# Sequence changes in a minibinder against a Tenacibaculum MazG protein

The target was the NTP pyrophosphohydrolase MazG putative catalytic core domain-containing protein from Tenacibaculum.

Target sequence: MTENEAIQKIQEELVKAESKHPFWPTDILHQIAIVNEESGEATRAALQYQYEKGELKEVQTELIQTAAMCIRMLKNLDL

Starting minibinder sequence: SVAEVVAILKHILQFAQNINILEAYANELEASGEVPPEEVKAFKDMVERQKKILKDQTDPFVRNTDTSPPEIQALLAELAQ

Here is the predicted structure of the unmutated complex.
């Protein structure tokens, strides 16, 4: 996967996530916890790949979702 | 190696500790009345989902706890709390 391909997939996931779940919480610790949840899913996918015959594609999927949630939080920070 | 498993379990333990902090904070938000009840519910539901993710992260290591080296057993015991 090239850098541009990764950026495009992350942007597509962001659009999908905002359409499917338009609500974004107001509390900043809740917001960062959403990012933490996605990171936890990526860790689970990596452990499943290493120890339980999981697929590397699932690690890719969870990383894309994590990055999209990072962008979503950044867009909602009123700096 | 034993060292690699220890490093992985310490990483997982940090995730577990963060879940406990988030759960306590969600209860504080509920008590404060500062956020809508549906937002508090979504937060608590997310904490419960993270507990399930934690269990899935730890499962590969708990099947042979009794035969694991003592340092690994200690980390698994801490995670079980």

All structures and outcomes were computed rather than measured, with each change judged by how a prediction model rated the interface.

## I53F

In the starting design, I53 on the binder's second helix rested against target G40 and E41. Replacing it with phenylalanine was predicted to destabilize the complex, and the starting design remained the current lead. The mutant could not be placed reliably on the target. Glycine lets a neighbouring helix come very close, so there may have been too little room for a ring.

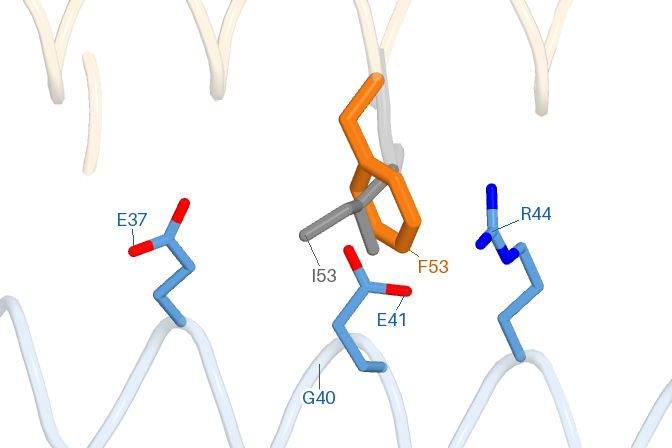
Binder change I53F, with the old side chain in gray, the new one in orange, and target E37, G40, E41 and R44 in blue. Throughout, dashed lines are the polar contacts of just the one model drawn; the text goes by what most predictions agree on, which may be fewer bonds.

## L29H

Binder L29, on the first helix, leaned against D27 in a target loop. With histidine there, the design was less likely to bind, by the model, so leucine stayed. No dependable binding geometry emerged, though a rigid, polar ring may simply have fitted less well than leucine.

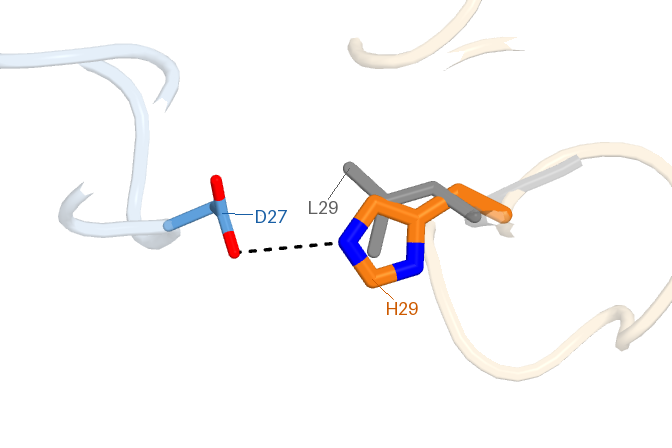
Binder change L29H beside target D27.

## M46V

From the second helix, binder M46 reached target H30, A33 and I34. Shortening it to valine left the predicted stability about where it was, and the change was not kept.

Valine retained target A33 and I34 but lost H30. Elsewhere, binder F43 picked up target L29 and A33 and binder R49 settled against target E37, while the salt bridge from binder D56 to target R44 disappeared. Methionine's full length seemed dispensable.

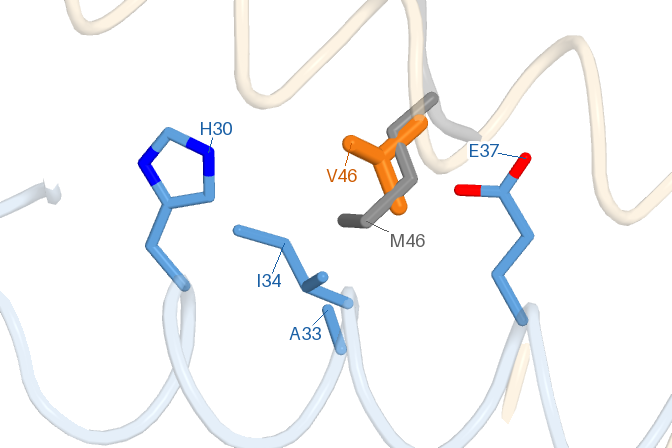
Binder change M46V with target H30, A33, I34 and E37.

## Q50L

Binder Q50, midway along the second helix, hydrogen-bonded to target N36 and the backbone of A33, and lay against E37. The model judged the leucine mutant less likely to bind, and it was dropped. Its placement was too uncertain to read contacts from, but a leucine side chain cannot form hydrogen bonds, which was a plausible cost.

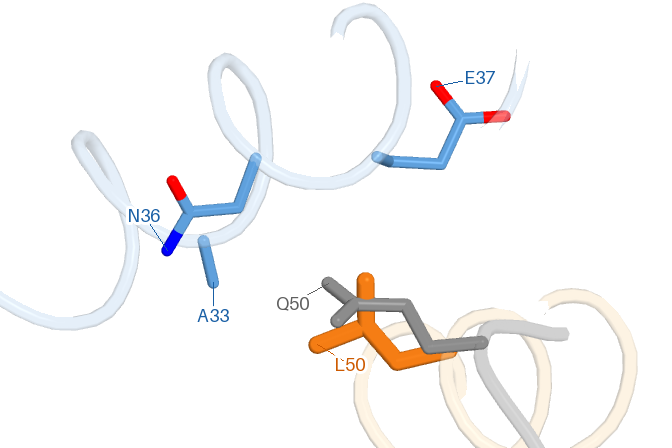
Binder change Q50L facing target A33, N36 and E37.

## P60H

Toward the end of the second helix, binder P60 touched target E52. Histidine in its place was predicted to destabilize the complex, leaving the current lead as it was. The model found no convincing arrangement of the two chains, so there were no new contacts to explain the result.

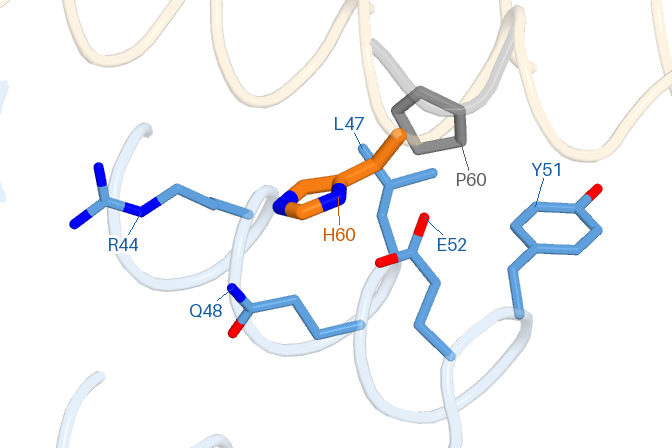
Binder change P60H near target L47, Q48, Y51 and E52.

## L22F

On the first helix, binder L22 contacted target A33. A change to phenylalanine was predicted to stabilize the complex, and this mutant became the current lead.

The ring kept target A33 and extended to I32 and N36. Nearby, binder F43 gained contact with target A33, and binder M46 with target E37. Alanine's small side chain probably left space on the target helix that phenylalanine covered more fully than leucine had.

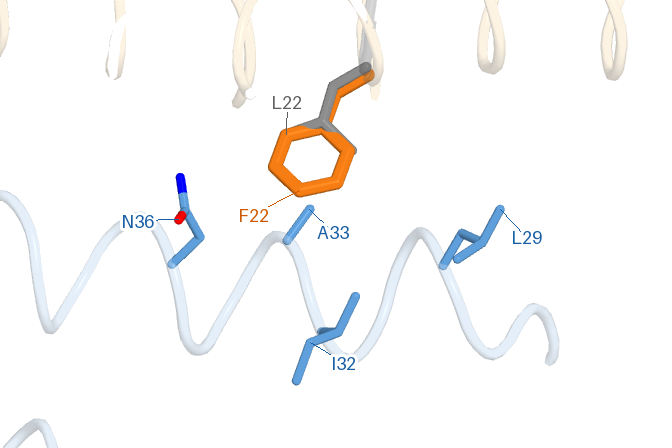
Binder change L22F with target L29, I32, A33 and N36.

## M46S

In the current lead, binder M46 lay against target A33, I34 and E37. Serine made the design more likely to bind, by the model, and was carried forward alongside L22F.

Serine gave up methionine's packing and hydrogen-bonded to target E37, against which binder R49 now also rested. Since valine had made little difference in the starting design, the benefit probably came from offering the carboxylate a polar partner rather than from smaller size alone.

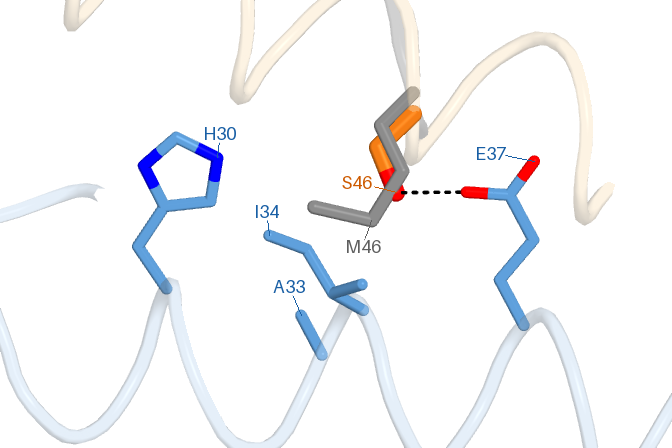
Binder change M46S among target H30, A33, I34 and E37.

## A42Y

Binder A42, early in the second helix, only grazed target H30. Tyrosine was about as likely to bind, by the model, so alanine was retained. The ring made contact with target F23 and H30, but the hydrogen bond from binder N18 to target N36 was lost. The gain and loss may have offset each other.

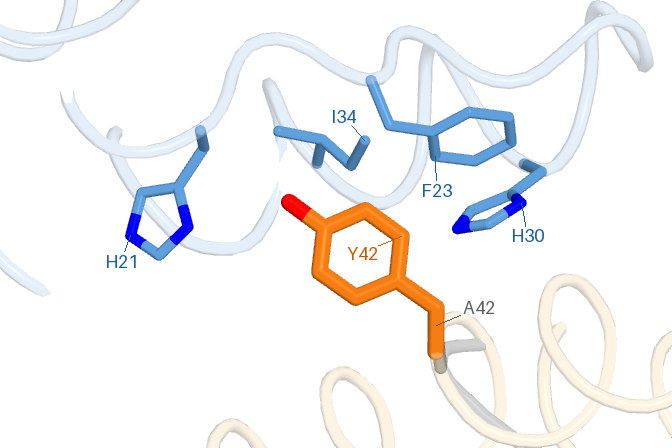
Binder change A42Y near target H21, F23, H30 and I34.

## P60I

Binder P60 now sat against target Y51 and E52. Isoleucine was predicted to stabilize the complex by a large margin, and it joined L22F and M46S in the current lead.

The new side chain nestled among target L47, Q48, Y51 and E52. Binder H11 gained packing and a hydrogen bond with target T43, and binder N64 met target Y51. In exchange, binder F61 let go of target L47 and Y51, and binder I53 of target R44.

Removing a proline may have helped the helix, but histidine had also removed it and fared poorly in the starting design. The likelier explanation was the fit of a branched, nonpolar side chain against target L47 and Y51.

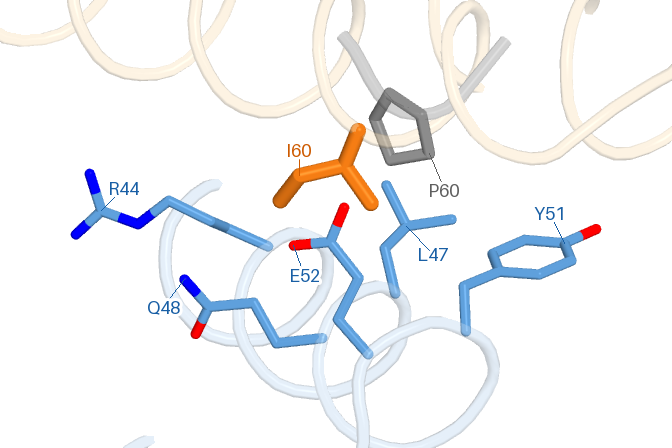
Binder change P60I with target R44, L47, Q48, Y51 and E52.

## N64M

At the end of the second helix, binder N64 touched target Y51 and E52 and hydrogen-bonded to the latter. By the model, the methionine mutant was far less likely to bind, and it was set aside. Only the contact with target Y51 survived, suggesting that the amide's bond to E52 mattered more than added hydrophobic surface.

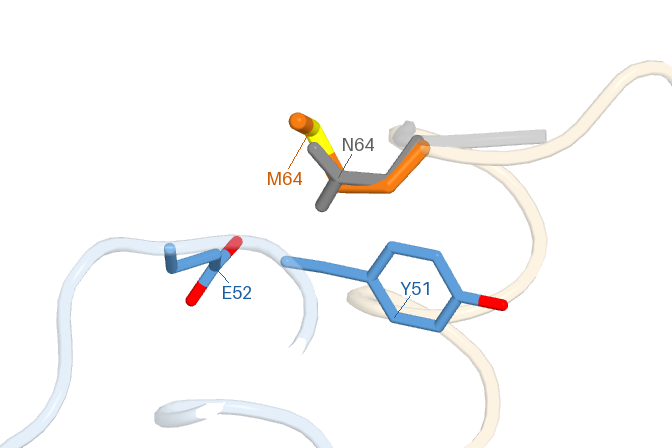
Binder change N64M beside target Y51 and E52.

## Q50N

Binder Q50 still lay along target E37, with hydrogen bonds to N36 and the A33 backbone. Trimming it by a methylene to asparagine was predicted to destabilize the complex severely, so glutamine stayed.

Asparagine kept the same partners and bonds, and the local contacts therefore did not explain the drop. Binder I53 gained target E37, while binder F43 lost target A33 and binder I60 lost target Y51. Perhaps the shorter amide could reach its partners only by pulling the helix out of its best position.

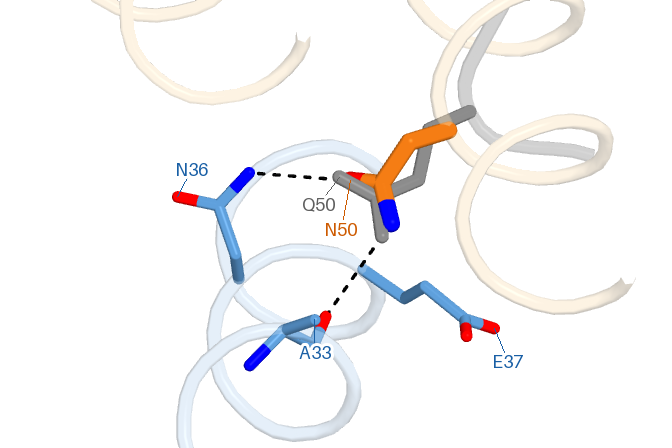
Binder change Q50N with target A33, N36 and E37.

## Q50R

This mutant put arginine in place of binder Q50, whose amide bridged target A33 and N36. It was much less likely to bind, by the model, and was not kept.

Arginine touched target A33 and E37 without reproducing glutamine's hydrogen bonds. Target N36 also lost its bond to binder N18 and its contact with binder F22, and binder F43 came off target A33. The bulky guanidinium group probably crowded a closely fitted site.

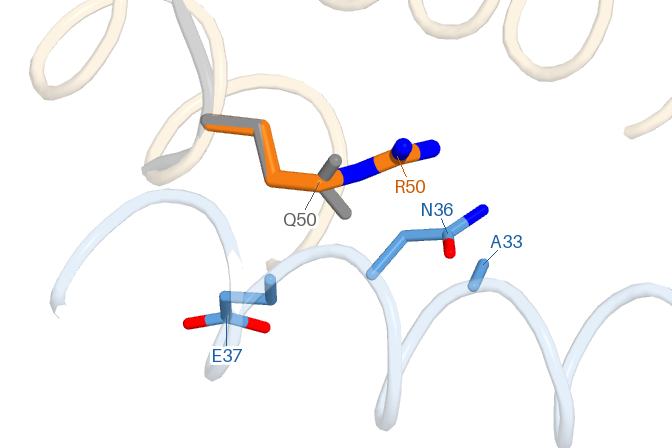
Binder change Q50R opposite target A33, N36 and E37.

## Q50K

Lysine was next substituted for binder Q50, the hydrogen-bond partner of target A33 and N36. The prediction was a less stable complex, and the current lead stood.

Lysine bonded to target N36 and the A33 backbone and lay against both residues and E37, but binder N18 lost its bond to target N36. A flexible amine apparently imitated glutamine only in part, perhaps because it brought a charge and could not accept a hydrogen bond.

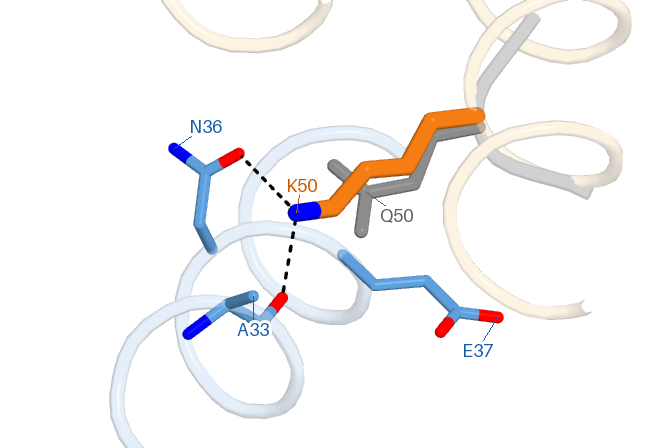
Binder change Q50K alongside target A33, N36 and E37.

## E39R

Near the start of the second helix, binder E39 touched target P25 and hydrogen-bonded to the backbone and side chain of T26. Reversing its charge with arginine was predicted to destabilize the complex, and glutamate was retained. Arginine only brushed target T26 and H30. The cost could have come from the lost loop contacts or from a long, positive side chain fitting poorly there.

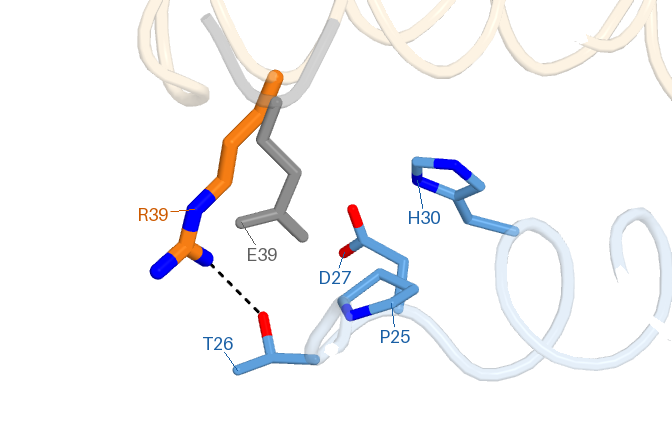
Binder change E39R near target P25, T26, D27 and H30.

## E34D

Binder E34 lay in the loop between the first two helices, with no persistent target contact. Aspartate made no appreciable difference to predicted stability and was not adopted. It also found no lasting partner, consistent with a conservative change outside the interface.

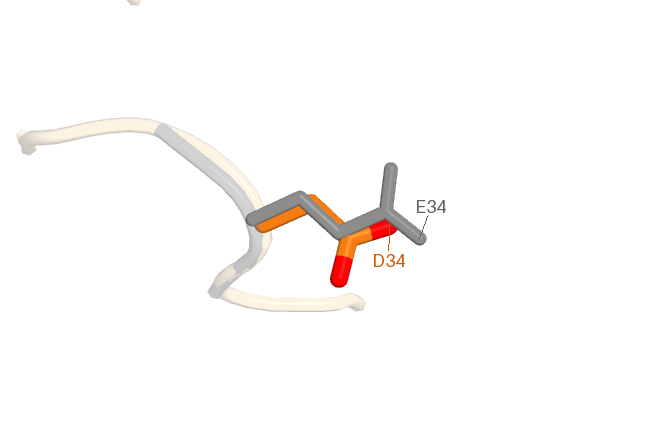
Binder change E34D, with no target residue near enough to be drawn.

## Y25R

Binder Y25, on the first helix, hydrogen-bonded to target D27 and lay across target D27 and L29. With arginine, the model found the design more likely to bind, and the change entered the current lead.

Arginine preserved the packing and formed a salt bridge with target D27. Its aliphatic stem probably stood in for the ring, while its charged tip suited the aspartate better than a neutral hydroxyl had.

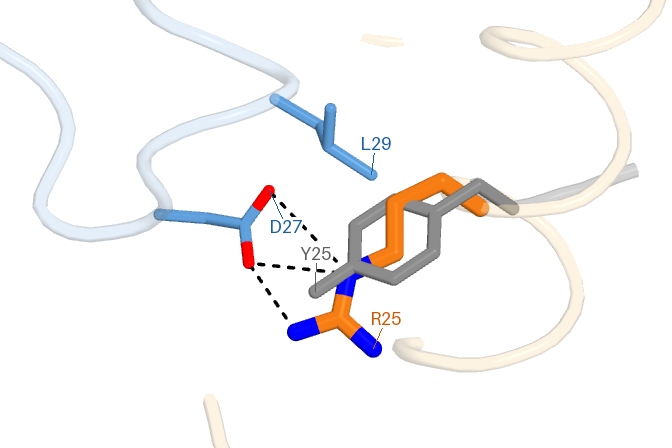
Binder change Y25R beside target D27 and L29.

## H11L

Earlier in the first helix, binder H11 touched and hydrogen-bonded to target T43. Leucine was predicted neither to stabilize nor to destabilize the complex noticeably, so histidine stayed. Leucine made only glancing contact with target T43, while binder I8 gained target Y51. Either the hydrogen bond contributed little or the new packing made up for it.

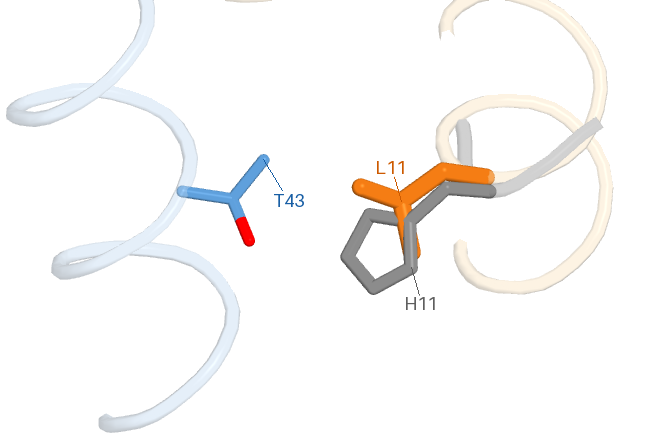
Binder change H11L next to target T43.

## E39S

In the current lead, binder E39 contacted target F23 and P25 and bonded to the backbone of T26. The serine mutant was about equally likely to bind, by the model, and was not carried forward.

Serine scarcely reached target F23, P25 and H30. Glutamate's loop contacts thus seemed expendable, which suggested that arginine's earlier penalty arose from its bulk or charge.

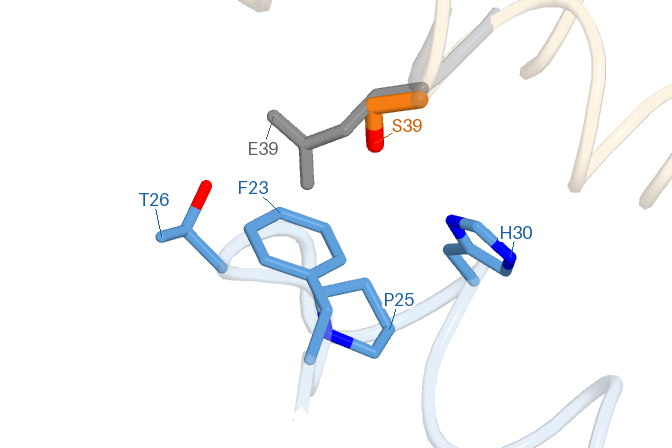
Binder change E39S with target F23, P25, T26 and H30.

## The design with L22F, Y25R, M46S and P60I

The best design overall combined L22F, Y25R, M46S and P60I. Its interface was predicted with confidence, and by the model it was far more likely to bind than the starting design.

Final sequence: SVAEVVAILKHILQFAQNINIFEARANELEASGEVPPEEVKAFKDSVERQKKILKDQTDIFVRNTDTSPPEIQALLAELAQ

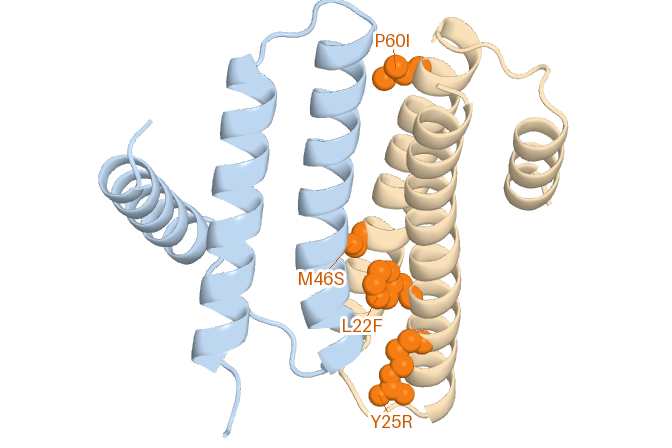
The whole final complex, with the target in pale blue, the binder in pale orange, and the side chains from L22F, Y25R, M46S and P60I as orange spheres.

## What this target wanted from a binder

The predictions favored two binder helices laid along the target from the loop around D27 to E52, with well-fitted nonpolar side chains at two sites. These were an aromatic ring at binder position 22, over target I32, A33 and N36, and a branched aliphatic residue at position 60, against target L47, Q48, Y51 and E52.

The target's acidic residues were best met by polar partners: binder R25 for target D27, binder S46 for target E37, and binder N64 for target E52. In the middle, glutamine at binder position 50 outperformed leucine, asparagine, arginine and lysine, apparently because both its length and its neutral amide suited target N36 and the A33 backbone. Binder R49, D56 and R63 formed salt bridges with target E37, R44 and E52, respectively, although those binder positions were never varied.

Besides replacing binder Q50, the predictions disfavored phenylalanine at binder position 53 over target G40, histidine at 29 or 60, methionine at 64, and arginine at 39. They tolerated H11L, E34D, E39S, A42Y and M46V without rewarding them. Added bulk was favored only where the target seemed to offer both room and matching chemistry.